The target was an aminotransferase class I/class II large domain-containing protein from *Pseudomonas taiwanensis*, and the chain modelled here may be only one domain of it. Enzymes of this class typically move amino groups between molecules with the help of a vitamin B6-derived cofactor.

The target sequence was: MIDGPLVTQGIAAEYLASGKLEVHLDKIRQAYGAKCRALSHGLKELVGDAISFHEPAGGMFIWAKLAGGYKAADLLKEAIPRKVIFVPGTGFHAENPDPSTLRLSFAAPSLDDISEGVRRLAKAINAVHATARTN

The site lay on a surface built from several parts of the target. Its helices supplied greasy residues such as I11, L21, L25, I28, L76 and I80, along with Y15, Y32, H24 and the positively charged K27 and K77. Strands contributed F61, R103 and S105, and loops added M60, P81, I85, V87, P88, A107 and A108. It was therefore a mostly hydrophobic surface with a few charged and polar points.

The binder was a minibinder of 65 residues, whose two long helices provided all the positions discussed below.

The starting sequence was: NELLEFFEKRIKRLKKMLKKAIEEFLENKNDPEKADKIYEKITSLAGMIQDLENAYFYIKDFLQQ

Every structure and every verdict in what follows was computed; no binding was measured. The starting design had no placement on the target that could be trusted, so at first there were no contacts from which to reason. Each step was compared with the current lead, the best design up to that point.

The first step was the replacement D51S, in the binder's second helix. It made the design less likely to bind, by the model, and the starting design stayed in the lead. Serine is smaller than aspartate and carries no charge, but with no reliable placement before or after, the contacts could not say why the change hurt.

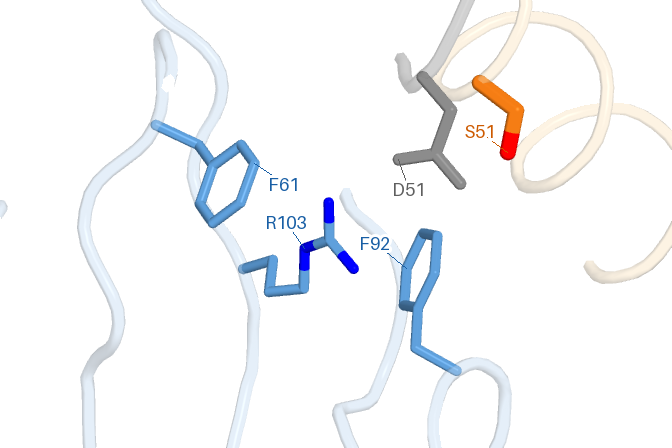
Close-up of D51S, with the old side chain in gray, the new one in orange and the target's F61, F92 and R103 in blue. Throughout, dashed lines are the polar contacts of just the one model drawn; the text follows the consensus of the predictions, so the two can differ.

Next came F62N, near the end of the same helix. Predicted binding was reduced, and F62 was kept. The replacement exchanged a large aromatic side chain for a small polar one. A loss of greasy surface is a reasonable inference, though no trusted contact was available to confirm it.

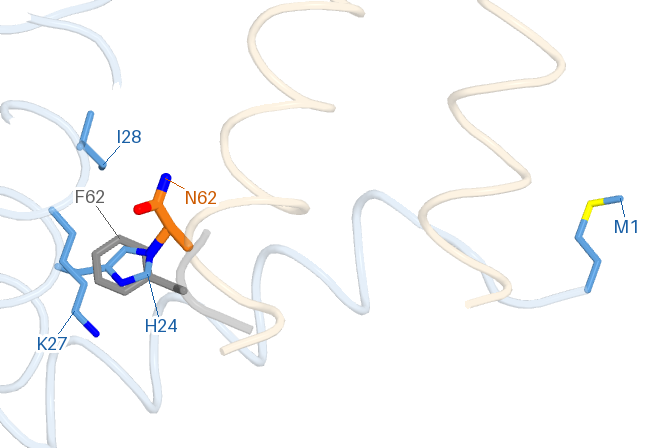
Close-up of F62N, with the target's M1, H24, K27 and I28.

The replacement L52V, also in the second helix, shortened one hydrophobic side chain into another. Predicted affinity fell, and the lead was unchanged. Valine is as greasy in character as leucine but smaller, so lost bulk may have mattered; again, neither model showed where the residue sat against the target.

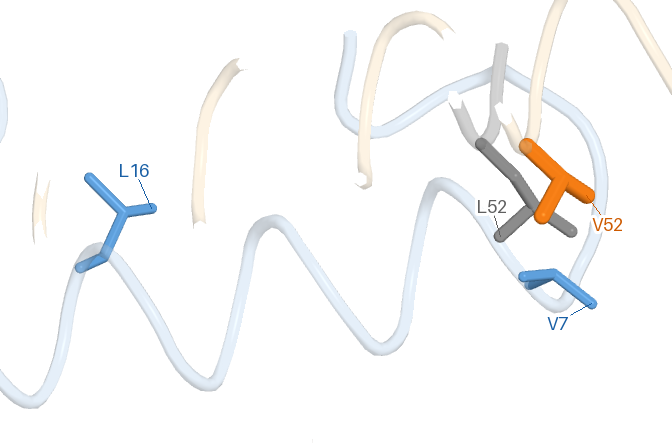
Close-up of L52V, with the target's V7 and L16.

Two replacements were then made together: F25Q in the first helix and D51V in the second. The pair weakened the modelled interaction and was not carried forward. One put a polar chain where an aromatic ring had been, and the other put a greasy chain where a negative charge had been. With both changed at once and no dependable pose, the loss could not be assigned to either.

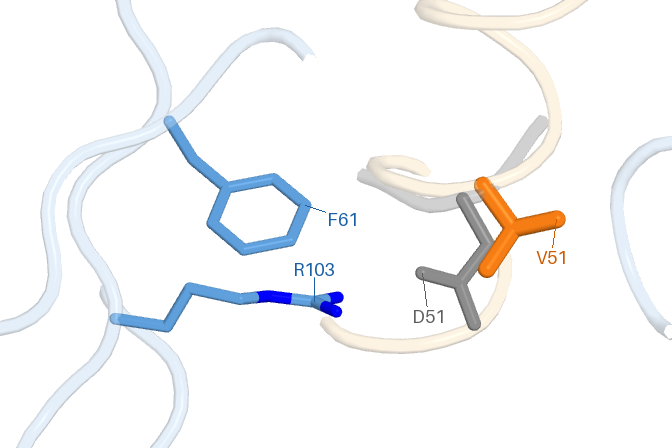
Close-up of D51V from the paired replacement, with the target's F61 and R103.

Another pair followed in the second helix, Y39H and G47S. Predicted binding was essentially unchanged, so the lead stayed as it was. Histidine kept a ring at position 39, but a smaller and more polar one, while serine added a little bulk at 47. No contacts were available to show whether either change mattered, or whether two effects cancelled.

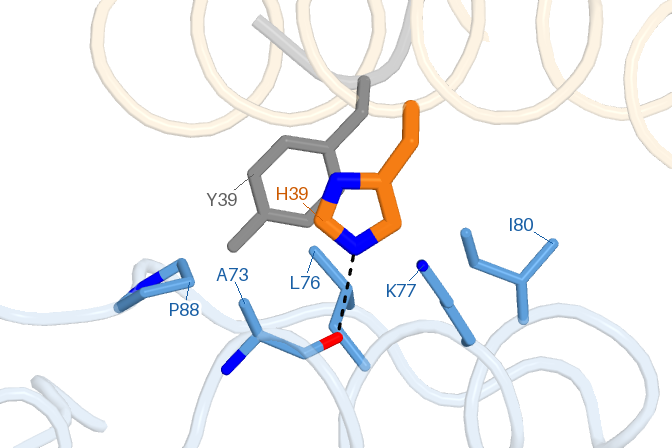
Close-up of Y39H, with the target's A73, L76, K77, I80 and P88.

D51V was next tried alone. By the model, the design was about as likely to bind as before, and D51 was retained. This bore on the earlier pair: since D51V cost nothing by itself, F25Q probably accounted for much of that loss, unless the two interacted. It also meant that a missing negative charge could not by itself explain the poor showing of D51S.

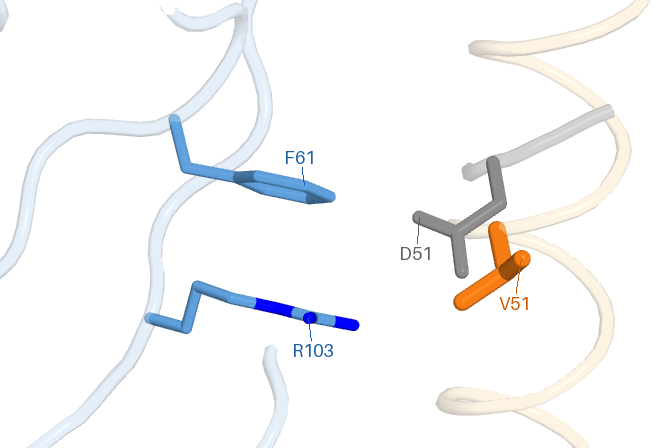
Close-up of D51V made alone, with the target's F61 and R103.

At position 50 of the second helix, Q50M replaced a polar amide with a greasy, flexible chain of similar length. Predicted affinity fell, and Q50 stayed. The loss suggested that the polar group was worth having, although neither model placed the residue reliably enough to show a partner for it.

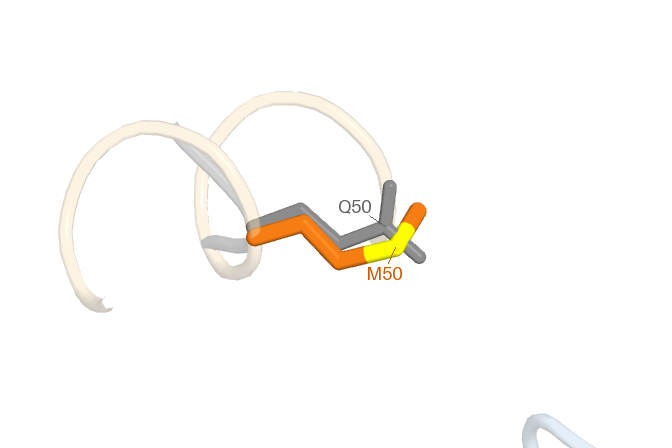
Close-up of Q50M, with the old binder laid onto the new pose and no target residue close enough to be drawn.

The replacement F25Y, in the first helix, added a hydroxyl group to an aromatic ring. The modelled interaction became far stronger, and F25Y became the current lead. A usable placement now appeared, with Y25 resting against the target's I80. A ring suits a greasy neighbour, but phenylalanine has one too, so the gain had to come from the hydroxyl, whose role the contacts did not reveal.

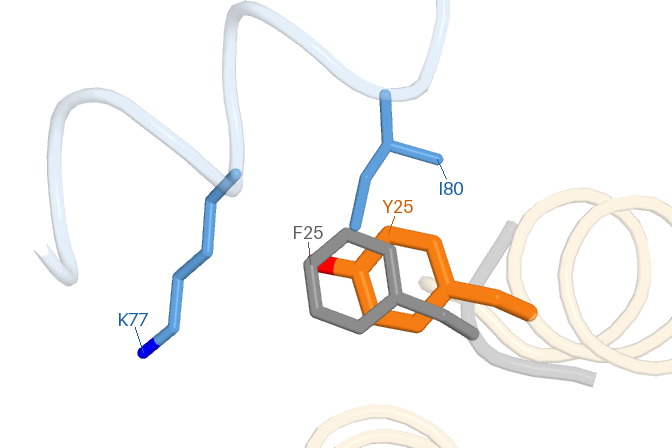
Close-up of F25Y, with the target's K77 and I80.

From this new lead, I22V trimmed a side chain one turn earlier in the first helix. Predicted binding was unchanged, and I22 was kept. Isoleucine had touched the target's I80 and I85; valine held on to I80 but let go of I85. The shared contact with I80 was probably the more important of the two.

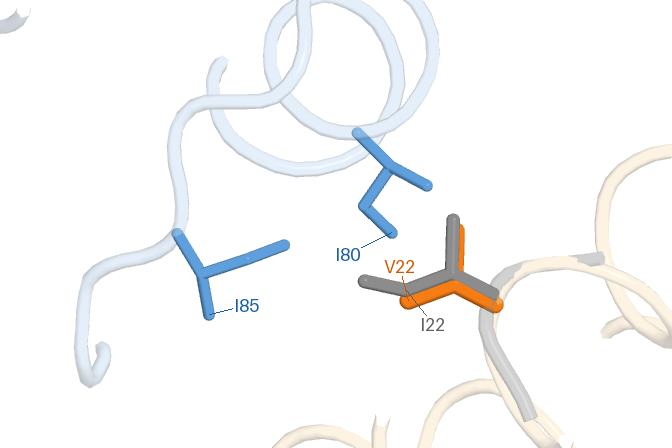
Close-up of I22V, with the target's I80 and I85.

Position 50 was revisited with Q50T, which is polar but shorter. The design became less likely to bind, by the model, and Q50 remained. In the lead, Q50 lay against F61, V87 and S105 of the target and hydrogen-bonded to R103. Threonine only grazed V87, R103 and S105, and the hydrogen bond was gone. It was probably too short to do the same work.

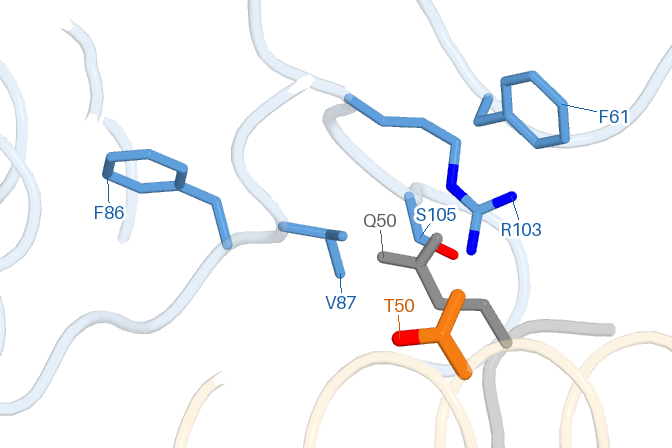
Close-up of Q50T, with the target's F61, F86, V87, R103 and S105.

The next step paired F6T with Y25V, both in the first helix. Predicted affinity dropped, and neither was adopted. F6 had no lasting contact with the target, and T6 had none either. Y25 had covered I80, whereas V25 touched nothing steadily. The binder also shifted: D36 gained a salt bridge with K77, Y39 moved from A73 and L76 to I80, I59 reached I11, and L26 lost P81. Losing the broad ring at position 25 was the likelier cause, though the pair was not separated.

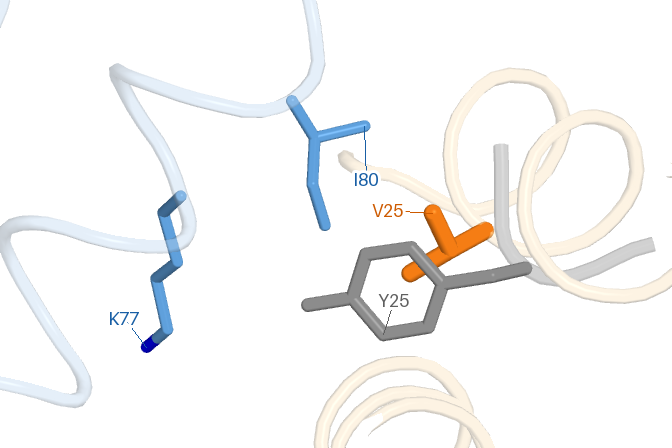
Close-up of Y25V, with the target's K77 and I80.

Y25E and Y39Q were then made together, one in each helix. The modelled interaction weakened, and both tyrosines stayed. E25 gained a salt bridge with the target's K77 but gave up I80. Q39 merely brushed A73, D74 and K77, where Y39 had rested firmly against A73, L76 and K77. As the binder shifted, L18 found I80, and the side chains of Q50 and N54 formed hydrogen bonds to the backbone of R103 and to S105. Against that, I22 lost I85, L26 lost P81 and I42 lost I80. The new polar contacts apparently did not repay the lost greasy ones, but the two replacements shared the blame.

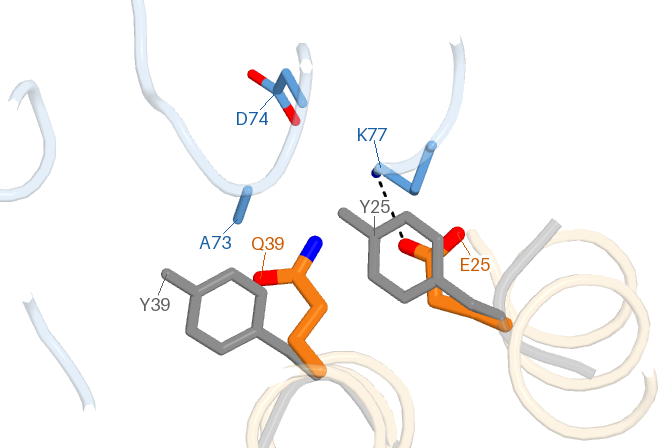
Close-up of Y39Q and Y25E, with the old binder laid onto the new pose and the target's A73, D74 and K77.

Y25S tested position 25 by itself. Predicted binding was reduced, and Y25 was kept. Serine barely reached the target's I80. Elsewhere D36 formed a salt bridge with K77, and Y39 exchanged A73 and L76 for I80. With only one residue changed, the loss could be traced to this position: a small polar side chain was probably no substitute for a broad aromatic one.

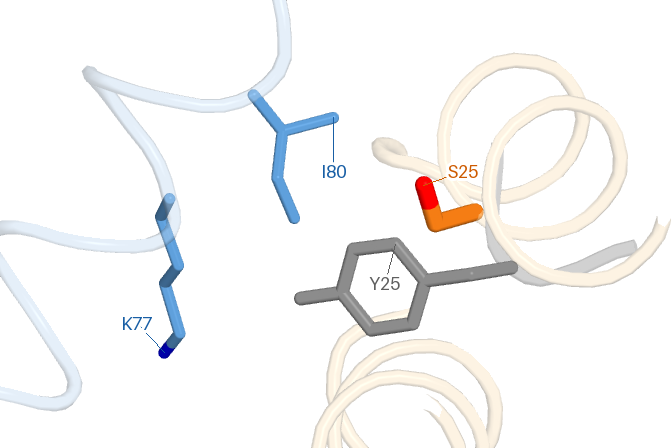
Close-up of Y25S, with the target's K77 and I80.

Q50Y placed a bulky aromatic residue at position 50. Predicted binding fell sharply, and Q50 was retained. The lead's contacts with F61, V87 and S105, and its hydrogen bond to R103, gave way to a model with no trustworthy placement. Tyrosine can also form hydrogen bonds, so its greater bulk was the likelier problem.

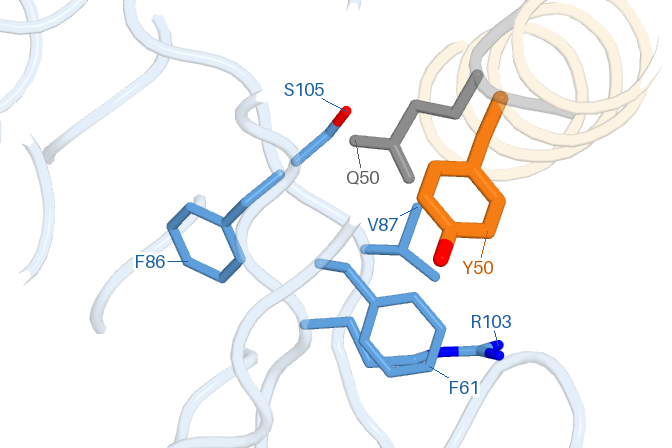
Close-up of Q50Y, with the target's F61, F86, V87, R103 and S105.

In the second helix, T43A and D51E came next as a pair. The design was less likely to bind, by the model, and the lead did not change. T43 had rested against the target's P88, which A43 hardly reached. D51 had a salt bridge with R103, and E51 kept one. The smaller side chain at 43 may therefore have cost more, but the longer acid at 51 could not be cleared.

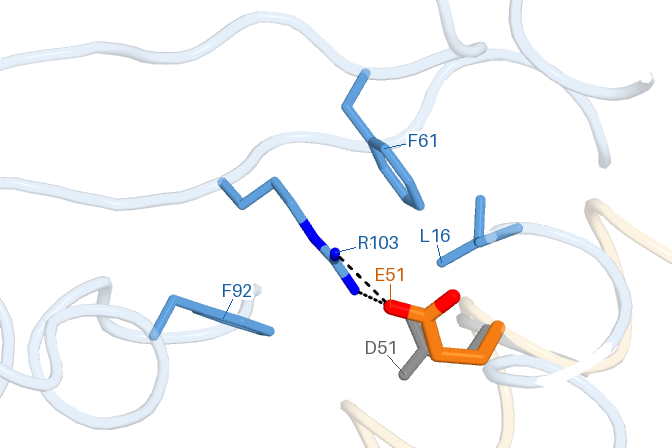
Close-up of D51E, with the target's L16, F61, F92 and R103.

Y39F removed a hydroxyl group from a ring in the second helix. Predicted affinity rose greatly, and F39 joined Y25 in the current lead. Y39 had touched A73, L76 and K77 of the target; F39 kept all three and added I80. A less polar ring probably suited this largely greasy patch better.

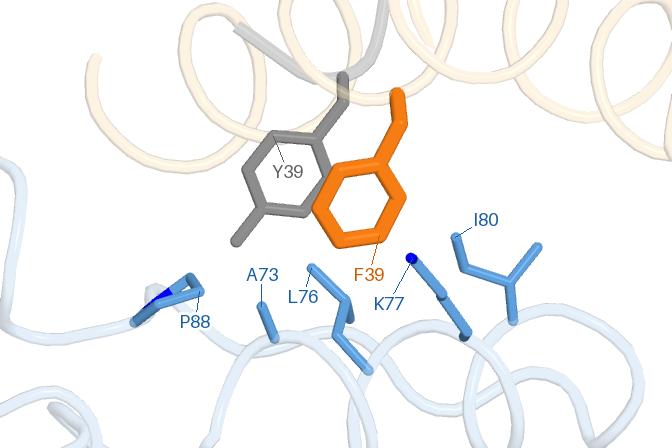
Close-up of Y39F, with the target's A73, L76, K77, I80 and P88.

I42K and F57Y were made together, again in the second helix. The modelled interaction became far weaker, and both were dropped. I42 had covered the target's I80, and F57 had lain against A108; afterwards no placement could be trusted. A charged lysine was a poor match for a greasy isoleucine, which made I42K the likelier culprit, but F57Y was never tested apart from it.

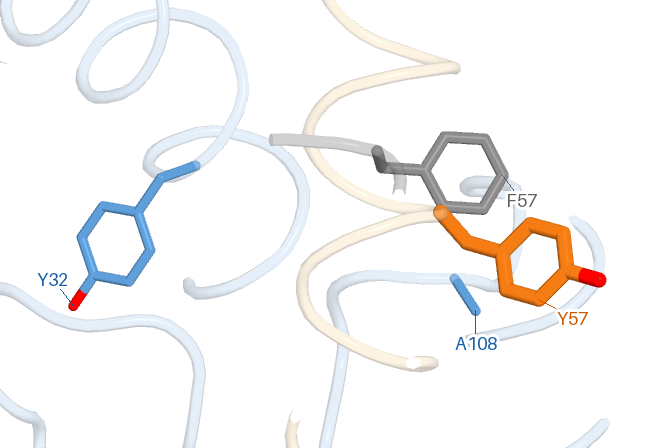
Close-up of F57Y, with the target's Y32 and A108.

L26N, in the first helix, exchanged a greasy side chain for a polar one. Predicted binding was greatly reduced, and L26 stayed. Leucine had rested against I80 and P81 of the target, while asparagine kept no lasting contact. A polar amide was presumably ill suited to two hydrophobic neighbours.

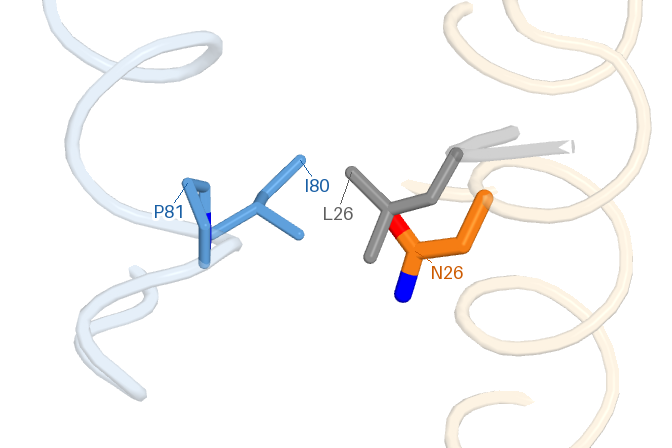
Close-up of L26N, with the target's I80 and P81.

T43I and D61I put two isoleucines into the second helix. Predicted binding improved, and both were carried into the lead. I43 kept the target's P88 and added L76. D61 had hydrogen-bonded to Y32; I61 gave that up and lay against H24, K27 and I28 instead. Nearby, F57 and Y58 gained M60 while N54 lost it. Extra greasy contact was the likely reason, but the credit belonged to the pair.

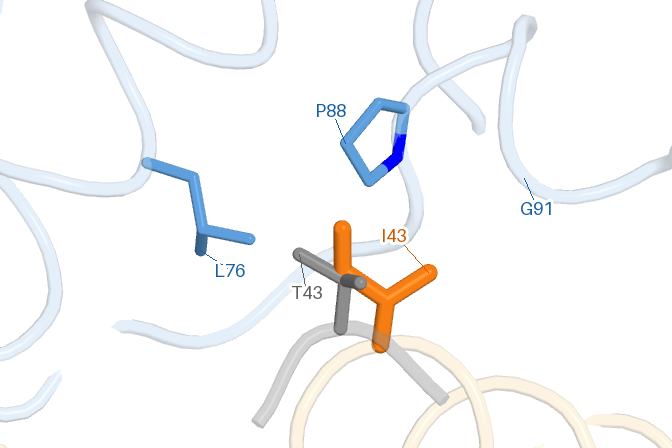
Close-up of T43I, with the target's L76, P88 and G91.

That design, carrying F25Y, Y39F, T43I and D61I, was the best overall, and its predicted binding was far better than that of the starting design. Its modelled interface was confident.

The best sequence was: NELLEFFEKRIKRLKKMLKKAIEEYLENKNDPEKADKIFEKIISLAGMIQDLENAYFYIKIFLQQ

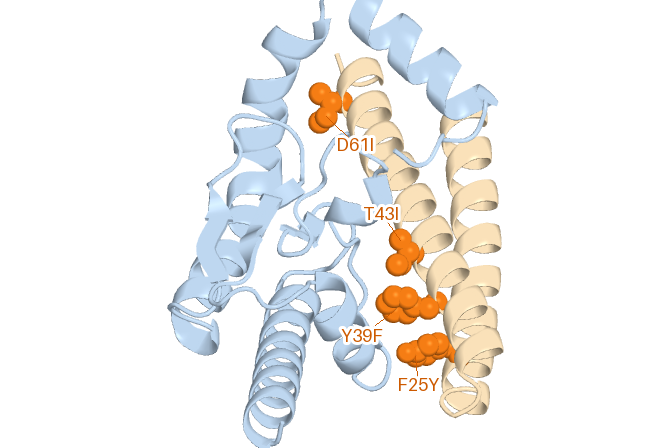
The whole final complex, with the target in pale blue, the binder in pale orange and the side chains that differ from the start as orange spheres.

Taken together, the predictions favored a binder that covered the target's I80 with greasy and aromatic side chains from both helices. Position 25 wanted tyrosine: phenylalanine was far poorer, serine alone was worse, and valine, glutamate and glutamine all appeared in losing pairs. Position 39 favored phenylalanine over tyrosine. Position 26 needed a hydrophobic chain such as leucine, whereas position 22 accepted isoleucine or valine. Isoleucine at 42 fitted the same pattern, although its only test was shared with F57Y.

Further along the second helix, position 50 favored glutamine, which met R103 and its neighbours; a greasy, a shorter and a bulkier replacement all did worse. Isoleucines at 43 and 61 were favored as a pair, their separate shares unknown. D51 formed a salt bridge with R103 in the best model, but its value remained unsettled, because valine there had cost nothing before a reliable placement existed. The losses from L52V and F62N favored keeping L52 and F62, with less certainty about the reason.

What the predictions advised against was placing small or polar side chains over I80 and P81, accepting a new salt bridge with K77 as payment for lost hydrophobic cover, and crowding the position that faces R103.